# A minibinder against bis(5'-nucleosyl)-tetraphosphatase

We began with a 73-residue minibinder whose three helices and adjoining loops sat against a loop-rich face of the asymmetrical bis(5'-nucleosyl)-tetraphosphatase from Endopterygota. Every structure and change in binding here was computed rather than measured.

The target: MVAKTAAGLVIFRRCTNMVQYLLLQTSYGEHHWTPPKGHVDPGETDEMVTALRETEEESGLVESDLKIYKDSKRILNYSVRGSPKTVIYWLAELINSNARVKLSEEHQDYKWLELEEACTFGNYSDMQEMLKYFDNFIKTKLPSNL

The starting binder: QPPYVSDRFYRLLERAFRKALRRAGSGEDRVAEAVQAVLELVEGLVDDIEDEEIIEELLRAVEEALEEIPRQQ

Here is the predicted structure of the unmutated complex.
Amino acid sequence: MVAKTAAGLVIFRRCTNMVQYLLLQTSYGEHHWTPPKGHVDPGETDEMVTALRETEEESGLVESDLKIYKDSKRILNYSVRGSPKTVIYWLAELINSNARVKLSEEHQDYKWLELEEACTFGNYSDMQEMLKYFDNFIKTKLPSNL
Amino acid sequence: QPPYVSDRFYRLLERAFRKALRRAGSGEDRVAEAVQAVLELVEGLVDDIEDEEIIEELLRAVEEALEEIPRQQ
């Protein structure tokens, strides 16, 4: 009955001059595409801990593979079947060029997608707005390394 | 319509069941505890499913899996 909070990371990489976002496809239900995310466990009081744990479980990427931009926090509030849901996201950059995605059985596919395709695959409007916000954040607030 | 579950989802259920069974140890209720752990996992997954018909199909598949998986012990 009480709304559950989830947390995750919007993970991007730089490939030549392109920014690409990691989306994972669920192995069940509507087979939605989202960034790595999951519910806050009992006893977790810091949602960044949740985001990192779920990212490792779902994608195999660990904190040392990533640069996390803590001032980038975005909160999505939406409803599923009349129940309120909250997902907290931070932006993270993949900085370990040797890291590879390894899916758990909760997901059946993954893709690194540029903004337009990422918005097509993550087809909820709130997800699309968040991805556009982060893309602008990357391009205007972060130094270019290419 | 594409299937609402995949082979990976069935493996997810089986893996979750076996993991919970190991954690429960050798008690007489260990199978029931493992079934309950799988049901709690599935409850979390359906939170994000919008279509009630898809939930019904998923839950039916889970019920069938939970009948089959314990017999393999």

Binder helix 1 lay along the target loop carrying E105 and E106, and helices 1 and 2 both met target Y28. The binder loop from D47 to D51 reached target G29, E30 and R81 and paired its aspartates with target K37 and K85, while helix 3 also leaned on R81. Each variant was made from the best design so far, the current lead, and compared with it. Mutations always name binder residues.

1. L12F enlarged a helix 1 leucine that rested on target E105 and E106. Following this mutation, the binder was predicted to bind about as tightly as the starting design, which remained the current lead. The ring met the same glutamates, apparently adding little, while contacts elsewhere came and went.

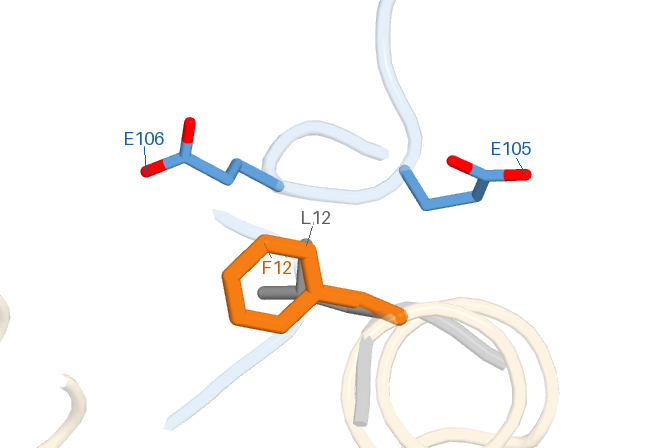
L12F beside target E105 and E106, with the old side chain gray, the new one orange and target residues blue. Here and below, any dashes link polar atoms that lie close in one sampled model; the text follows the consensus of the predictions, so the two can differ.

2. F9V replaced the helix 1 phenylalanine lying against target Y28. In the prediction, this binder ended up binding far worse. It had no reliable placement on the target, and a short valine probably could not stand in for the ring against the tyrosine.

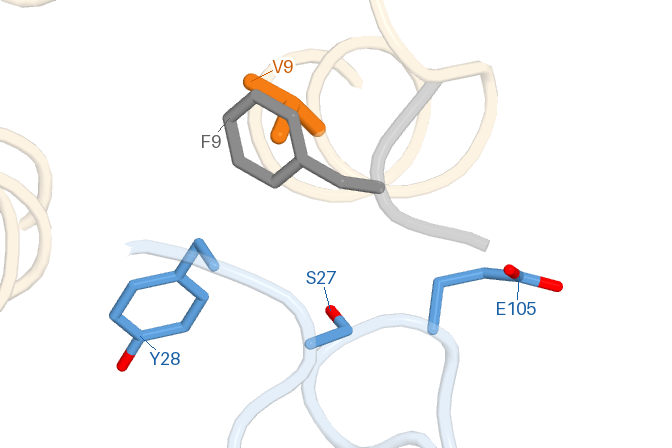
F9V with target S27, Y28 and E105.

3. R8K changed a helix 1 arginine that hydrogen-bonded to the target backbone at S104 and H107 and touched Q108. Once it was made, the modelled grip was about as tight as the current lead's. Lysine kept the H107 bond and lay against target E105, H107 and Q108, perhaps offsetting the lost S104 bond. Arginine stayed.

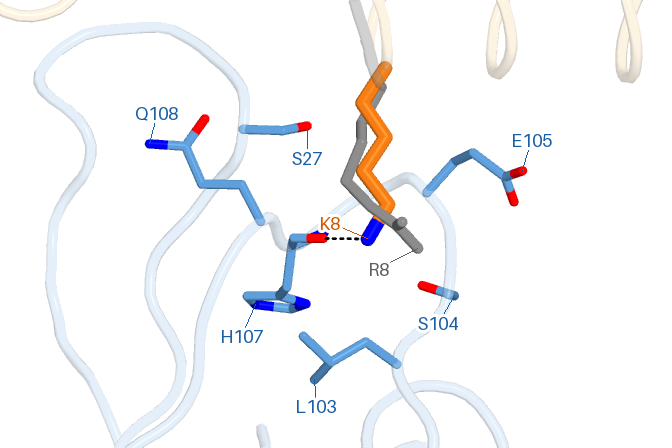
R8K with target S104, E105, H107 and Q108.

4. I54G removed a helix 3 side chain that touched target G29 and E30. Predicted affinity held, and the current lead stood. Glycine made no lasting contact, but binder Y4 reached target G29 and binder I49 reached target Y28, which may have compensated.

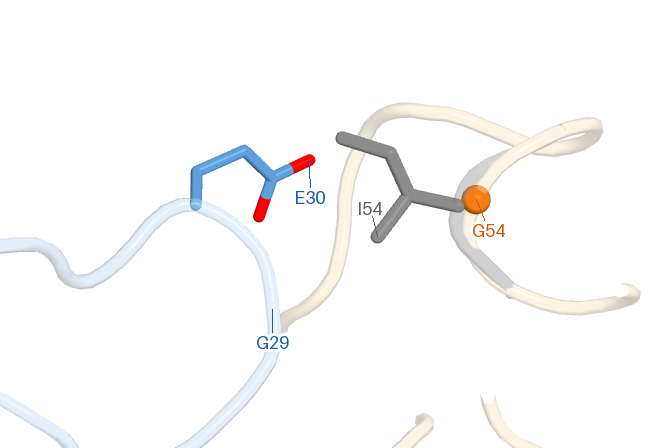
I54G with target G29 and E30.

5. V5Y put a tyrosine in the loop before helix 1, where valine only grazed target S27. Computed affinity went sharply down. No dependable bound structure emerged, so crowding by the larger ring was only a guess at the cause.

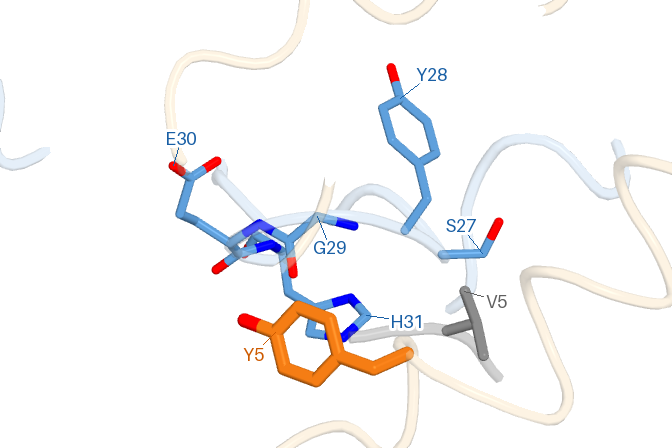
V5Y with target residues S27 through H31.

6. F9W enlarged the ring that met target Y28. Expected affinity was compromised. Tryptophan still touched Y28, but binder R8 lost its hold on target S104, H107 and Q108, though other contacts appeared. Taken with valine, this suggested a site sized for phenylalanine.

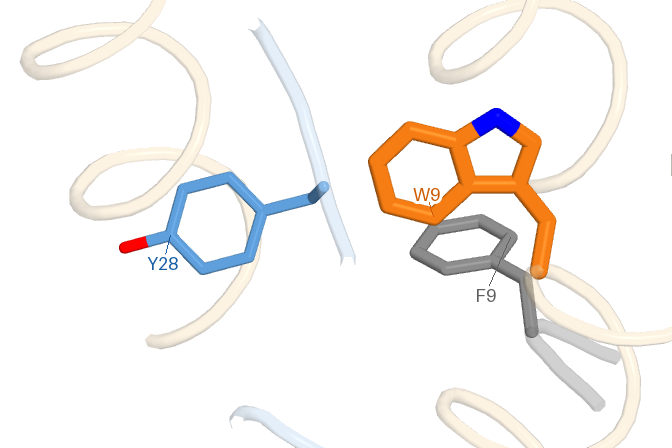
F9W with target Y28.

7. L45V shortened a helix 2 leucine seated against target Y28 and E106. Following the change, the binder was predicted to bind far less tightly. It could not be placed with confidence; valine may have lacked the reach, and its branching near the backbone also suits helices less well.

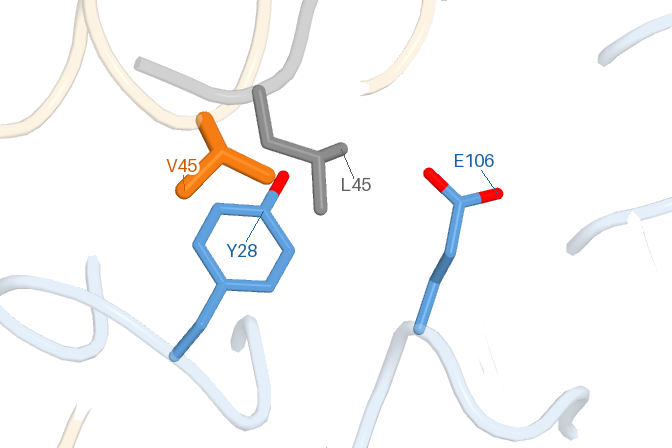
L45V with target Y28 and E106.

8. I49V trimmed a loop isoleucine that touched target G29 and E30 and hydrogen-bonded through its backbone to target R81. The binder ended up with better predicted binding and became the current lead. Valine kept the R81 bond and now met target Y28, as did binder L58, while binder R8 gained target E105. The smaller side chain probably let the binder settle around the tyrosine.

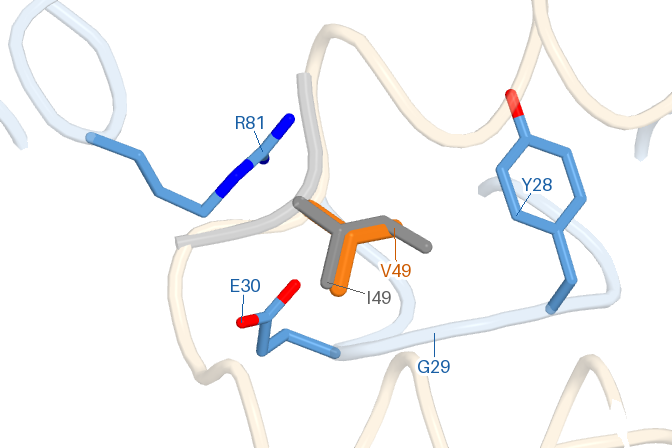
I49V with target Y28, G29, E30 and R81.

9. P3L changed a proline near the binder's N-terminus whose backbone hydrogen-bonded to target H31. With leucine in place, the modelled grip was about the same, and proline was kept. The bond persisted, presumably because it did not depend on the side chain.

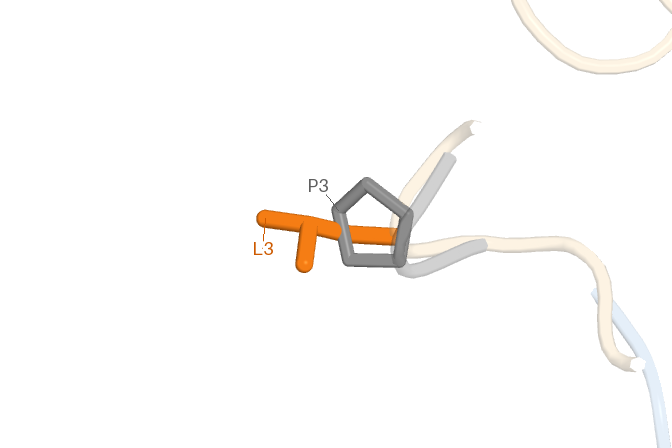
P3L, with no target residue near enough to be drawn.

10. V49K put a charge on the loop position that now touched target Y28 and bonded to R81. As a result, predicted affinity fell steeply. No trustworthy arrangement was found, and a long, charged side chain likely fitted poorly where a compact, nonpolar one had nestled.

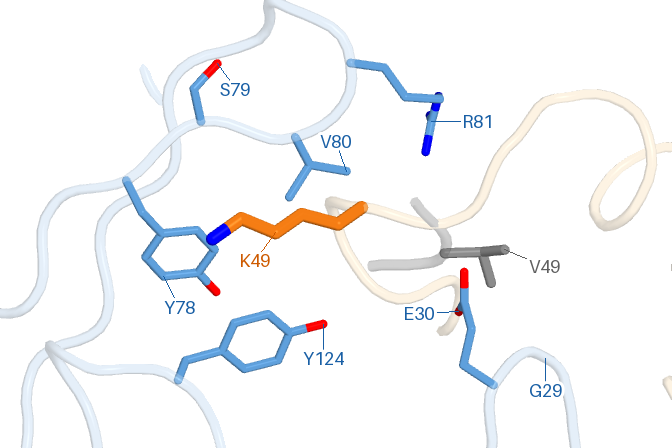
V49K with target G29, E30, R81 and Y124.

11. P2N/V46L/I54P changed three sites together. Binder P2 had no stable contact, V46 in helix 2 bonded through its backbone to target R81, and I54 touched target G29 and E30. Computed affinity went up, making this the current lead. The new residues behaved like the old, but binder D48 gained packing and a hydrogen bond with target Y28, and binder D47 traded target K4 for a hydrogen bond to H39. The loop may have seated better, though no single mutation could be credited.

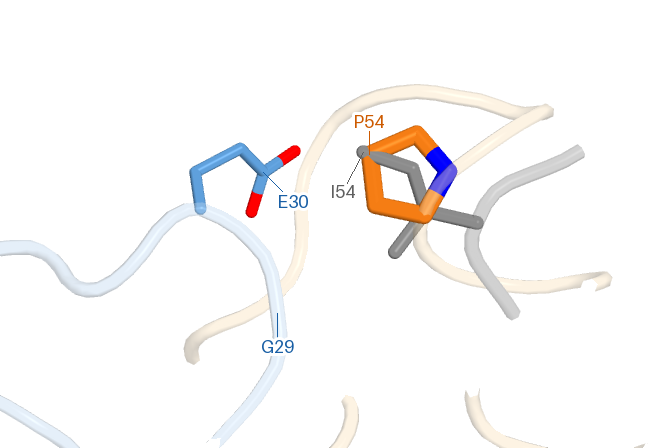
I54P with target G29 and E30.

12. S6H/R8E/V49D replaced a loop serine bonded to target S27 and Q108, the arginine bonded to the target backbone at L103, S104 and H107, and the valine against target Y28 and G29. Expected affinity was severely compromised. The complex had no reliable structure. The new acids might have been repelled by target E105 and E30, but the mutations' effects could not be separated.

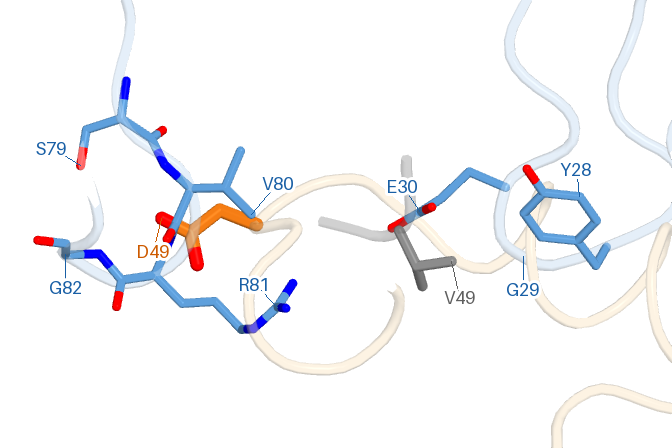
V49D with target Y28, G29, E30 and R81.

13. L12F returned on the current lead, where leucine still rested on target E105 and E106. This time the binder was predicted to bind far less tightly, with no convincing placement. The intervening mutations may have left less room for a ring tolerated earlier, although the contacts did not show why.

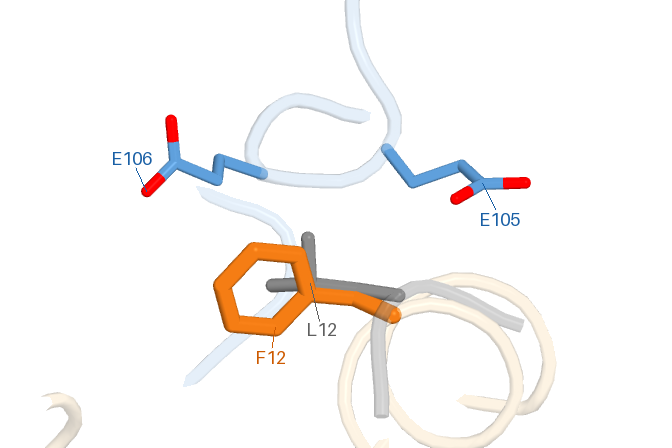
L12F with target E105 and E106.

14. R8N/G44E/V49P altered the arginine holding the target backbone, a helix 2 glycine that brushed target H39, and the valine bonded to target R81. The modelled binder ended up binding far worse, and its position was uncertain. Asparagine lacks arginine's reach and proline cannot donate a backbone hydrogen bond, but any of the three could have been responsible.

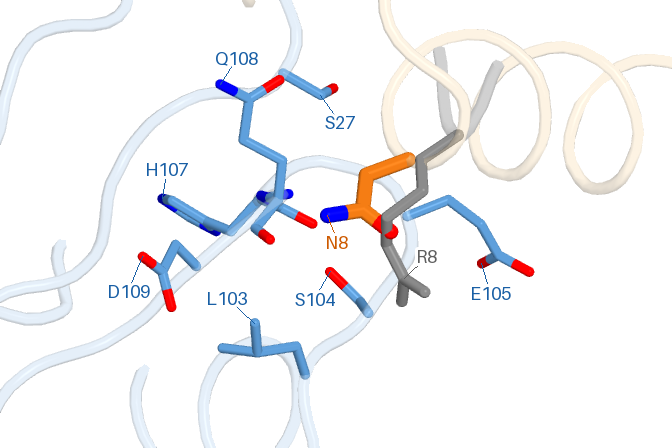
R8N with target L103, S104, H107 and Q108.

15. S6T added a methyl group to the serine bonded to target S27 and Q108. Once it was made, the predicted grip was looser than the current lead's. Threonine kept the side-chain bond to S27 but lost the backbone pairing and the Q108 bond. Binder R8 also lost target L103, and binder L58 lost target Y28, suggesting that the extra bulk nudged the binder out of place.

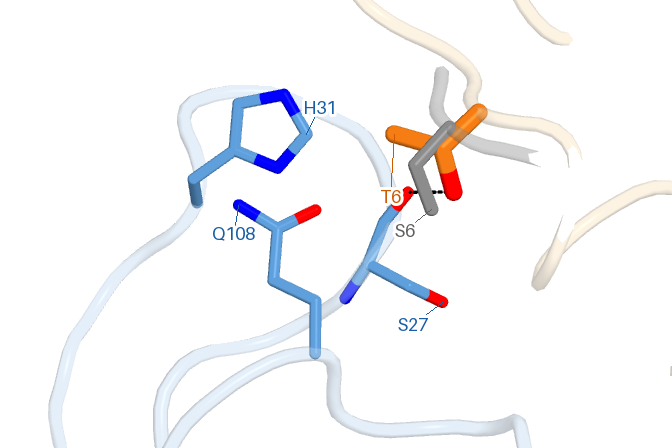
S6T with target S27, H31 and Q108.

16. R11L replaced a helix 1 arginine that scarcely reached target E105. Predicted affinity held, leaving the current lead unchanged. Leucine was just as peripheral, which probably explained the tolerance, although binder D48 lost its packing against target Y28.

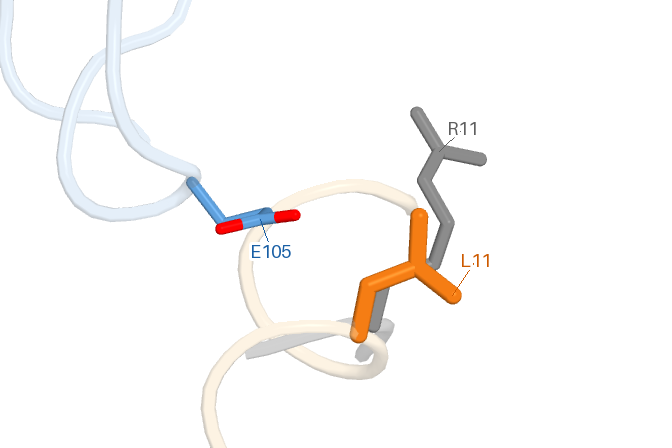
R11L with target E105.

17. D48S/E50D/I55S changed the loop aspartate engaging target Y28 and K37, the loop glutamate engaging target E30 and Y124, and a helix 3 isoleucine against target R81. Computed affinity went far down, and no credible complex remained. Shortening both acids could have cost the K37 salt bridge and the Y124 hydrogen bond, but none of these mutations was tried alone.

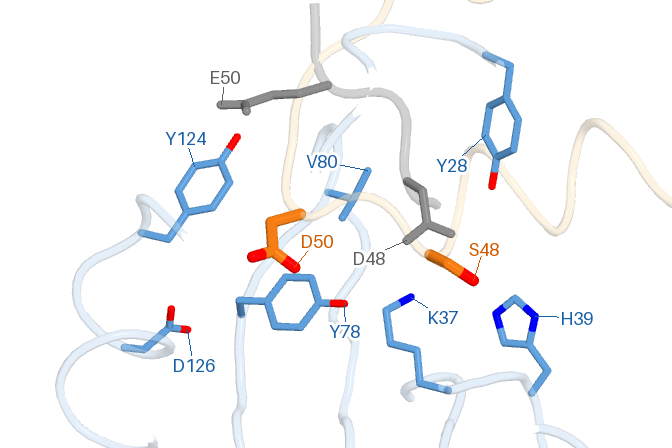
D48S/E50D with target Y28, K37 and Y124.

18. I55V trimmed that same isoleucine against target R81. Expected affinity improved, and the variant became the current lead. Valine kept the contact and binder E52 joined it, while binder P54 lost target G29. A smaller nonpolar side chain may have let helix 3 fit the arginine better.

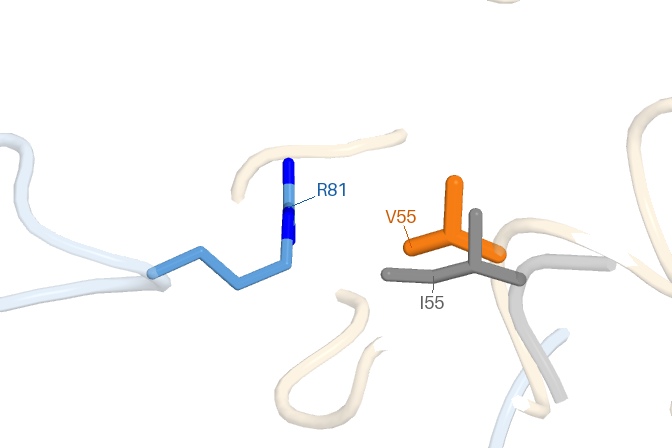
I55V with target R81.

The best design overall carried P2N/V46L/I49V/I54P/I55V and was predicted, with a confidently modelled interface, to bind far better than the start.

Its sequence: QNPYVSDRFYRLLERAFRKALRRAGSGEDRVAEAVQAVLELVEGLLDDVEDEEPVEELLRAVEEALEEIPRQQ

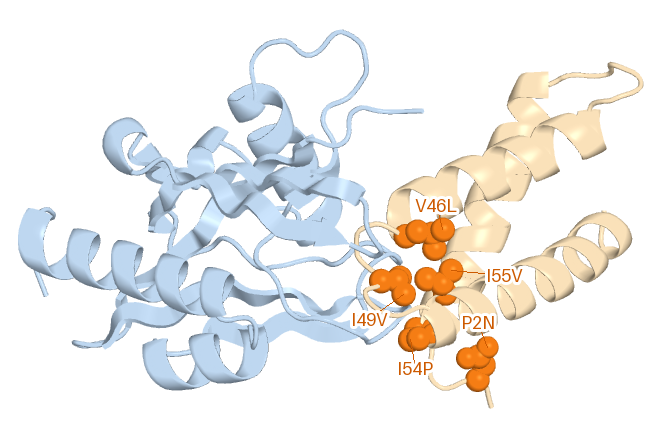
The final complex, with the target pale blue, the binder pale orange and side chains differing from the start as orange spheres.

So what did this target want? The predictions favored a fitted nonpolar surround for target Y28, with phenylalanine at binder position 9, leucine at 45 and valine at 49, and another valine at 55 against target R81. They favored a small serine at binder position 6 and a long, positive side chain at 8, both hydrogen-bonding to the target backbone. The favored design also kept binder D47, D48 and E50 facing target K85, K37 and Y124, respectively, though their separate contributions went untested.

Binder positions 3, 11 and 54 tolerated the changes tried. The predictions argued against added bulk at 5 and 6, resizing 9, shortening 45 and charging 49. Leucine was the safer choice at 12, where phenylalanine was neutral in one design and very costly in another.